Researcher: How can a small helical binder cover a patch of nonpolar and aromatic side chains while also suiting the charged groups around it? The target is a tail assembly chaperone from Herbiconiux, or possibly one domain of it.

Target sequence: MTSPIDDFDAILDAAESAERAPVELEVALGDQVVTFEFIPMDGLEYSDLVATHPPRPTAQTDAGVGFNSHAAVRDLPVKYIRRVVDGERREITQEQWDRAFSRFLGRDVELAATCLWGVNFYTPNARVQQLKKA

Starting binder: SEEEKKEEIKELLDELFEINPLFEELFKIFDITPEDVIDNFDDVVQLINSLGGNYDEEKVEEILERMEEVVNQ

Predicted starting complex, target first:
């Protein structure tokens, strides 16, 4: 049995051309359903975001994920958030995200915080396991 | 059988979603199937536990324990 050819440059080339798979969240803003798309962050930026939002001592969700995900998602750089309108992606500004987030209700904040953690941790973990099974 | 495991997981997921419908929305957002629950149980549990809210935590823990037993059959 031959081993696979190890061409790390080819592996890196493929990784650089691949799109990062986002997750979508629907939020009711006024009388409209608005779809937000959360994009996986560059790992060091995610690490810095986590480090600047330490867990609240009284929050069980913070203990579970290791940081204050509710505050972190509010402070998420907008290059990692888009709107989806009829299947098309639209950039948003930081001011627009701040205004939208100020209208989020409890359901919206909980799901948005989970989207941030999940797209950056759960999904990559699941992807590693999936590839090891292939 | 793997088909019996998937069916048992589906039934337990239905119980979970009745406790908090946000769990169902979470599974939709991340496209989590019963196969994912079987294959990635610890990660799925961590995702479930990342969601806050006012729900019966004892019942959720009970359902997760029953799921773990099915997964490890």
């Amino acid at each position: 049995m031959t081993s696979p050819i190890d061409d790390f440059d080819a592996i890196l080339d493929a990784a650089e051309s691949a799109e990062r798979a986002p997750v979508e969240l629907e939020v009711a803003l006024g009388d409209q359903v608005v779809t937000f798309e959360f994009i996986p962050m560059d790992g060091l930026e995610y690490s810095d975001l986590v480090a600047t939002h330490p867990p609240r001592p009284t929050a069980q969700t913070d203990a579970g994920v290791g940081f204050n995900s509710h505050a972190a998602v509010r402070d998420l750089p907008v290059k990692y958030i888009r709107r989806v309108v009829d299947g098309e992606r639209r950039e948003i500004t930081q001011e627009q995200w701040d205004r939208a987030f100020s209208r989020f209700l409890g359901r919206d904040v909980e799901l948005a915080a989970t989207c941030l953690w999940g797209v950056n941790f759960y999904t990559p973990n699941a992807r590693v396991q999936q590839l090891k099974k292939a | 059988s793997e088909e019996e495991k998937k069916e048992e997981i589906k039934e337990l997921l239905d119980e979970l979603f009745e406790i908090n419908p946000l769990f169902e929305e979470l599974f939709k957002i991340f496209d989590i199937t019963p196969e994912d629950v079987i294959d990635n149980f610890d990660d799925v549990v961590q995702l479930i536990n990342s969601l806050g809210g006012n729900y019966d935590e004892e019942k959720v823990e009970e359902i997760l324990e029953r799921m773990e037993e099915v997964v490890n059959q």

Modeller: All structures and binding effects here are computed, not measured. At the start, the binder's Leu22, Leu26, Ile29 and Phe30 lie along a target helical stretch running from Arg107 to Tyr122. Binder Gln46, Leu47 and Ser50 meet target Trp117. Each design is compared with its parent, the best so far.

Researcher: What happens with Ile32→Val/Asp43→Gly in the binder?

Modeller: It ranks better and becomes the parent. In its loop, Val32 keeps the contact with target Tyr122. In the fourth helix, Gly43 gives up aspartate's hydrogen bond to target Asn125 and only grazes Tyr122, while binder Ser50 gains a backbone hydrogen bond to target Thr114. Smaller residues may let the binder settle differently, but neither substitution can be credited alone.

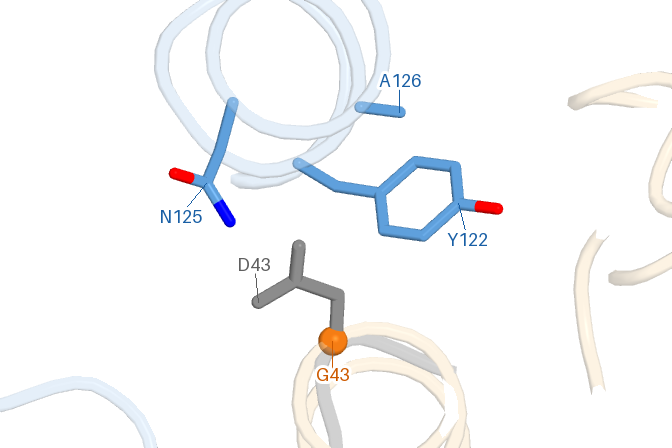
Asp43→Gly near target Tyr122, Asn125 and Ala126, with the old side chain gray, the new residue orange and the target blue. Each close-up shows one of several predicted models, with close polar atoms joined by dashes; the text counts only contacts that most of the models share.

Researcher: And Leu26→Ala, in the second helix?

Modeller: Predicted affinity rises, so Ala26 is carried forward. Leucine rested against target Thr114, which alanine merely brushes. Binder Ser50 now makes a further hydrogen bond to Thr114, Leu51 reaches it too, and Leu22 meets target Glu110. I infer that removing bulk lets the neighbours approach.

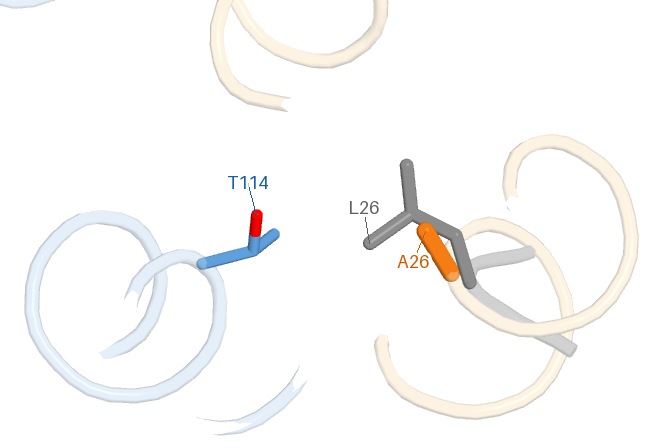
Leu26→Ala beside target Thr114.

Researcher: What about Gln46→His/Leu51→Tyr?

Modeller: That ranks far worse. His46 stays on target Trp117, adding Phe121 and a hydrogen bond to the Gly64 backbone. Tyr51, in a loop, keeps target Glu110 and Thr114 and adds Leu111. The added contacts don't explain the drop.

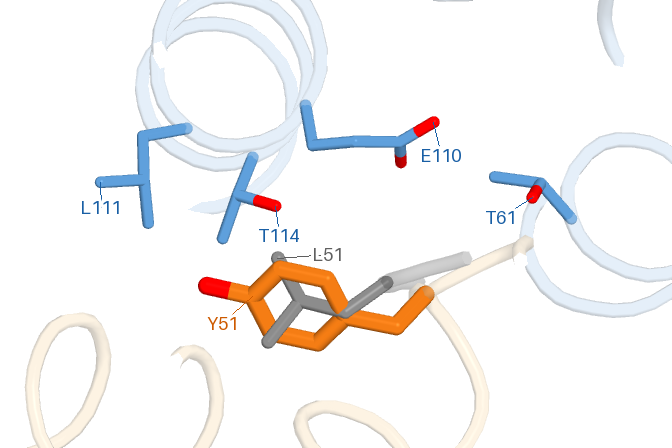
Leu51→Tyr among target Thr61, Glu110, Leu111 and Thr114.

Researcher: Suppose we reverse charges with Lys10→Glu/Glu57→Lys?

Modeller: The ranking is about the same, and the parent stays. Position 10, in the first helix, has no lasting target contact with either residue. Lys57, in the fifth, reaches target Gln60, which glutamate did not.

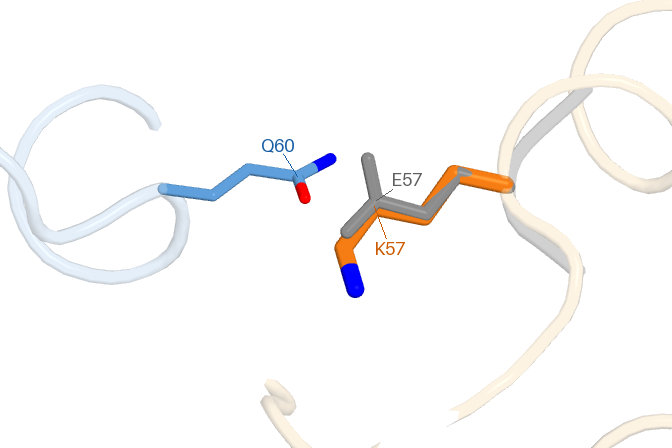
Glu57→Lys near target Gln60.

Researcher: And Glu57→Lys alone?

Modeller: Predicted affinity holds level. Lysine again meets target Gln60, but this contact appears to contribute little.

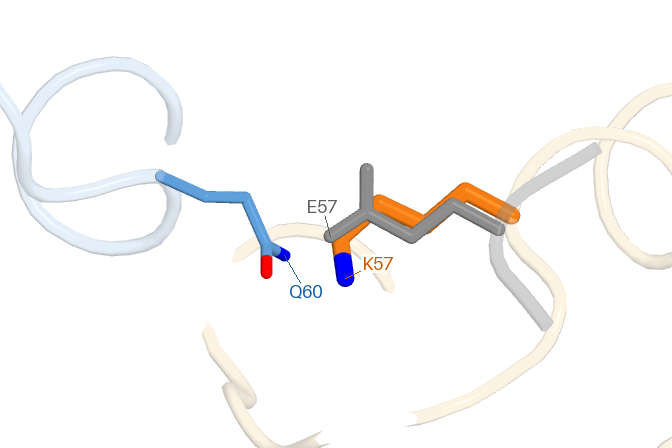
Glu57→Lys with target Gln60.

Researcher: How does Asn40→Lys/Ser50→Gly fare?

Modeller: It is predicted to bind much more weakly. Loop residue Asn40 skimmed target Tyr122, Asn125, Ala126 and Gln129, whereas lysine settles against Ala126. Gly50 loses serine's hydrogen bonds to target Thr114 and its Trp117 contact. Either substitution, or their combination, could be responsible.

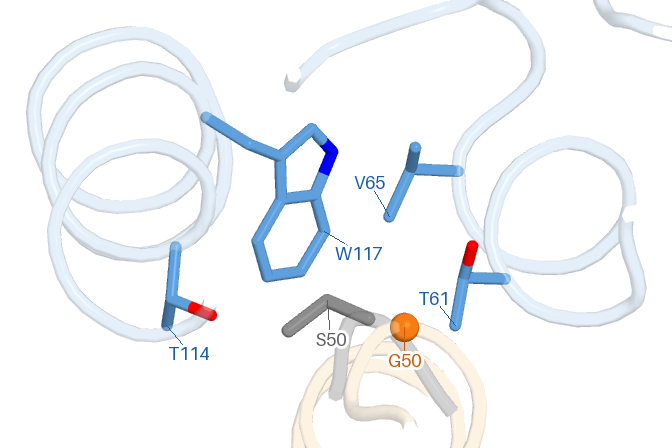
Ser50→Gly near target Thr61, Val65, Thr114 and Trp117.

Researcher: What does Leu22→Trp/Leu51→His do?

Modeller: It comes out far behind in the prediction. Trp22 keeps target Leu111 and reaches Thr114, but loses Arg107 and Glu110. His51 keeps Glu110 and loses Thr114. The rigid rings may fit this stretch less well than the leucines, though their effects can't be separated.

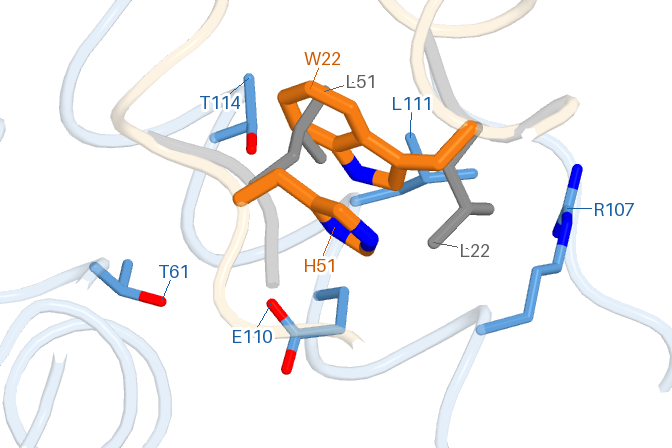
Leu22→Trp/Leu51→His near target Thr61, Arg107, Glu110, Leu111 and Thr114.

Researcher: And Lys10→Glu by itself?

Modeller: The ranking hardly moves. Neither side chain engages the target consistently, which probably explains why the charge matters so little.

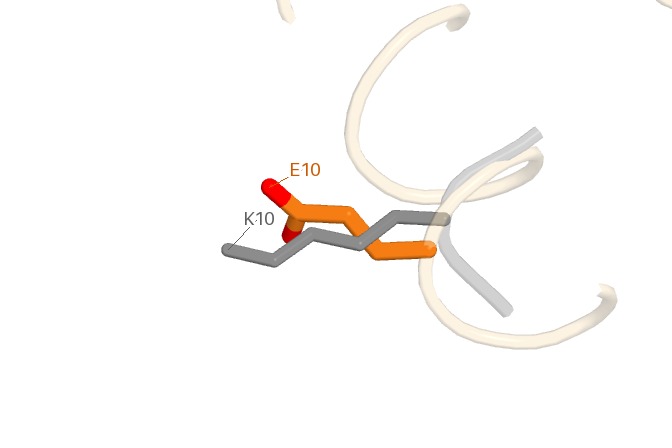
Lys10→Glu, with no target residue close enough to draw.

Researcher: What about Phe30→Tyr, in the second helix?

Modeller: Predicted affinity falls. Phenylalanine nestles among target Val23, Thr114, Cys115, Gly118 and Tyr122. Tyrosine retains Val23, Gly118 and Tyr122, and hydrogen-bonds to the backbone of Thr114, Cys115, Gly118 and Val119. That helical backbone presumably has partners already, so these bonds may not repay the cost of burying a hydroxyl.

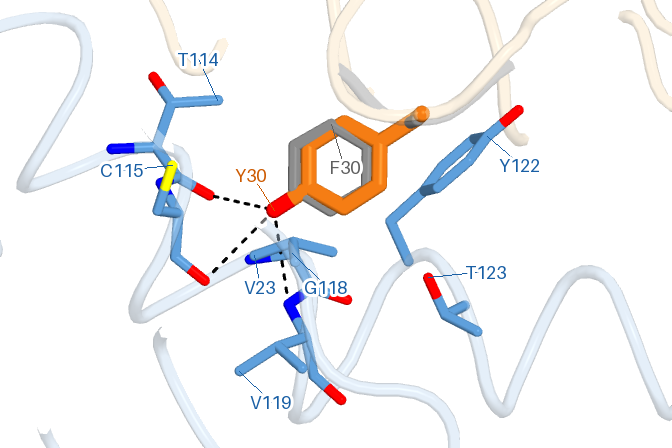
Phe30→Tyr among target Val23, Thr114, Cys115, Gly118, Val119, Tyr122 and Thr123.

Researcher: How about Ala26→Leu/Asn49→Gln?

Modeller: The design ranks worse. Leu26 returns to target Thr114, while binder Ser50 loses a hydrogen bond there and Leu22 leaves target Glu110. Gln49 loses asparagine's faint contacts with target Gln60, Thr61 and Gly64. This fits the earlier preference for alanine, although Gln49 may contribute.

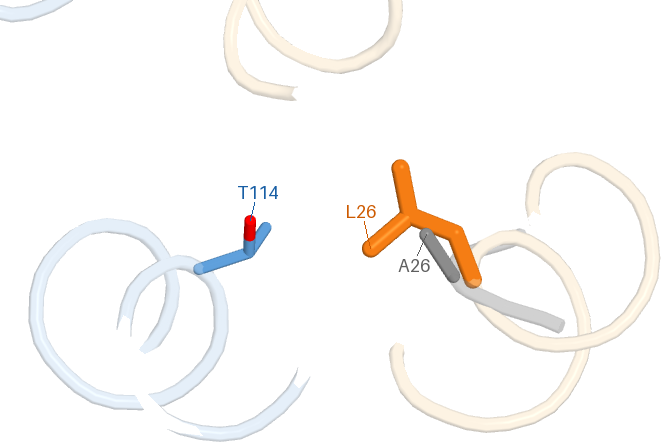
Ala26→Leu beside target Thr114.

Researcher: And Phe30→Leu/Ser50→Gly?

Modeller: It comes out level in the prediction, so the parent stands. Leu30 keeps target Val23, Gly118 and Tyr122 but loses Thr114 and Cys115. Gly50 again forfeits serine's contacts, and binder Asp36 gains a hydrogen bond to target Gln130. Ser50 is therefore dispensable in this combination, which cautions against blaming glycine alone for the earlier drop.

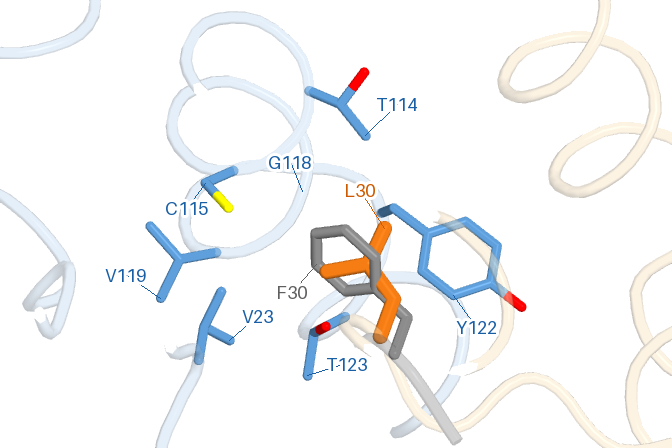
Phe30→Leu among target Val23, Thr114, Cys115, Gly118, Val119, Tyr122 and Thr123.

Researcher: What comes of Phe30→Tyr/Val32→Met?

Modeller: Predicted affinity falls sharply. Tyr30 again hydrogen-bonds to the target backbone at Thr114 and Cys115, and Met32 touches Tyr122 as valine did. Binder Ile29 shifts from target Val23 to Leu111, and Ser50 leaves Trp117. The longer methionine may compound tyrosine's cost by displacing the binder.

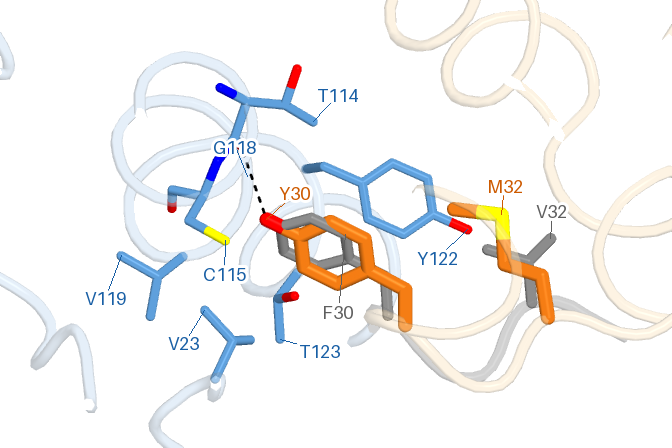
Phe30→Tyr/Val32→Met near target Val23, Thr114, Cys115, Gly118, Val119, Tyr122 and Thr123.

Researcher: And Phe30→Asn/Val44→His?

Modeller: That ranks much worse. Of phenylalanine's target partners, Asn30 keeps only Tyr122, which position 44 just grazes before and after. Binder Ser50 loses its Trp117 contact and a hydrogen bond to Thr114. A short polar side chain probably leaves the nonpolar patch poorly covered, though histidine may share the blame.

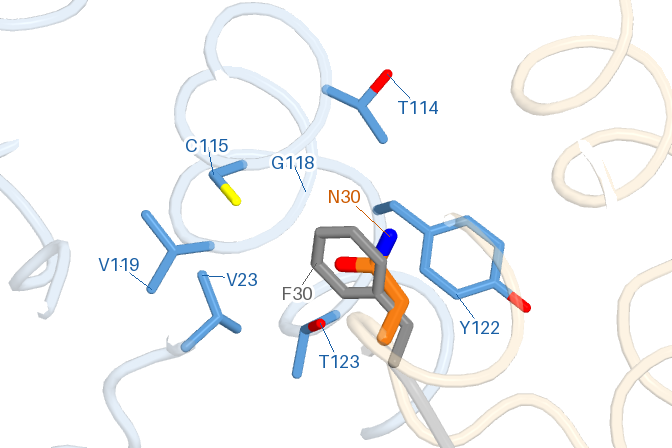
Phe30→Asn near target Val23, Thr114, Cys115, Gly118, Val119, Tyr122 and Thr123.

Researcher: What about Leu22→Val/Phe30→Val?

Modeller: It is predicted to bind more weakly. Val22 loses target Arg107 and Glu110 and only brushes Leu111. Val30 keeps Gly118 and Tyr122 but no longer reaches Val23, Thr114 or Cys115. Nonpolar character may be insufficient without length, at one position or both.

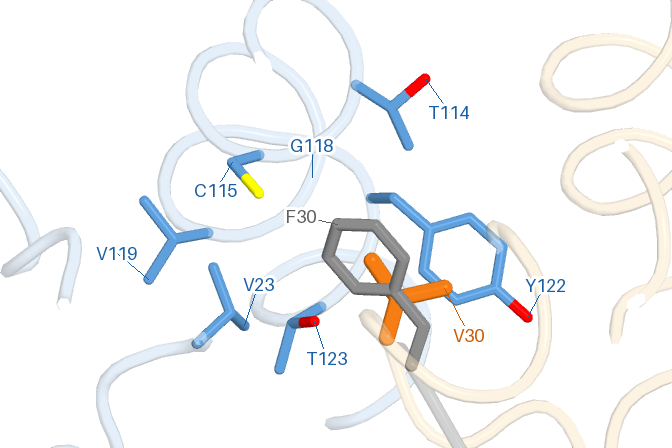
Phe30→Val near target Val23, Thr114, Cys115, Gly118, Val119, Tyr122 and Thr123.

Researcher: How does Ser50→Asn compare?

Modeller: It comes out behind in the prediction. Asparagine meets target Val65 in place of Trp117 and loses the hydrogen bonds to Thr114. Since glycine is tolerated in one combination, the amide's extra bulk may matter more than the missing bonds.

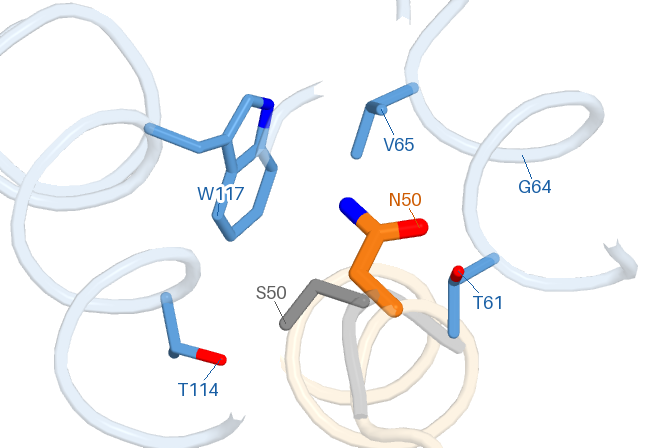
Ser50→Asn near target Thr61, Gly64, Val65, Thr114 and Trp117.

Researcher: And Lys6→Leu?

Modeller: Predicted affinity is essentially unchanged. Neither residue at this first-helix position stays in contact with the target.

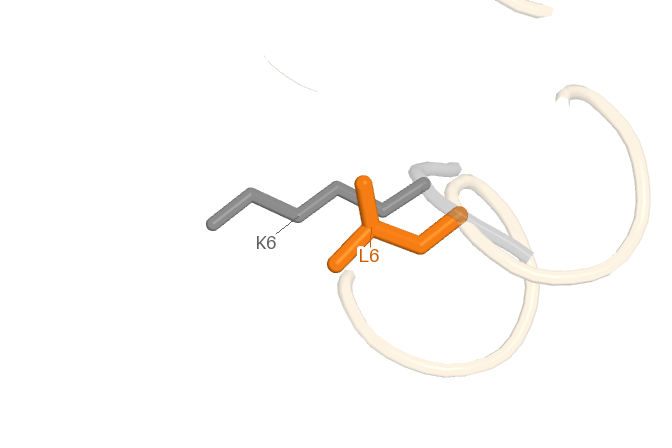
Lys6→Leu, with no target residue near enough to draw.

Researcher: Which design is best overall?

Modeller: The one carrying Leu26→Ala/Ile32→Val/Asp43→Gly. It ranks far better than the start, and its interface is predicted with confidence.

Final binder: SEEEKKEEIKELLDELFEINPLFEEAFKIFDVTPEDVIDNFDGVVQLINSLGGNYDEEKVEEILERMEEVVNQ

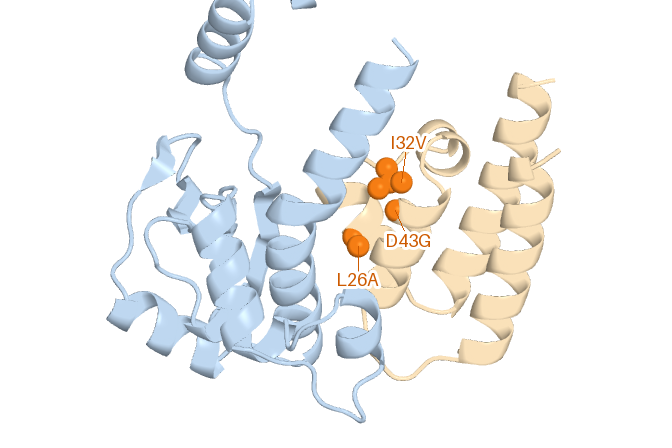
The whole final complex, with the target pale blue, the binder pale orange and side chains that differ from the start as orange spheres.

Researcher: So what does this target want from a binder?

Modeller: The predictions favor a sizeable nonpolar side chain at binder position 30, against target Val23, Gly118 and Tyr122. Phenylalanine serves, and leucine is tolerated alongside Gly50. They favor small residues near target Thr114, with alanine at 26 and serine at 50, and they favor Val32 and Gly43 as a pair. Leucines at 22 and 51 cover the stretch around target Glu110, although their replacements appear only in combinations.

Other contacts are retained but never varied. Binder Ile29 meets target Val23 and Cys115, Leu47 meets Trp117 and Tyr122, and the Gly52 backbone hydrogen-bonds to Glu110. Binder Glu25 and Asp39 form salt bridges with target Arg107 and Lys133, respectively.

The substitutions at binder positions 6, 10 and 57 make little predicted difference. The predictions argue against tyrosine at 30, leucine at 26 and asparagine at 50, and less directly against short side chains at 30 or rings at 22 and 51.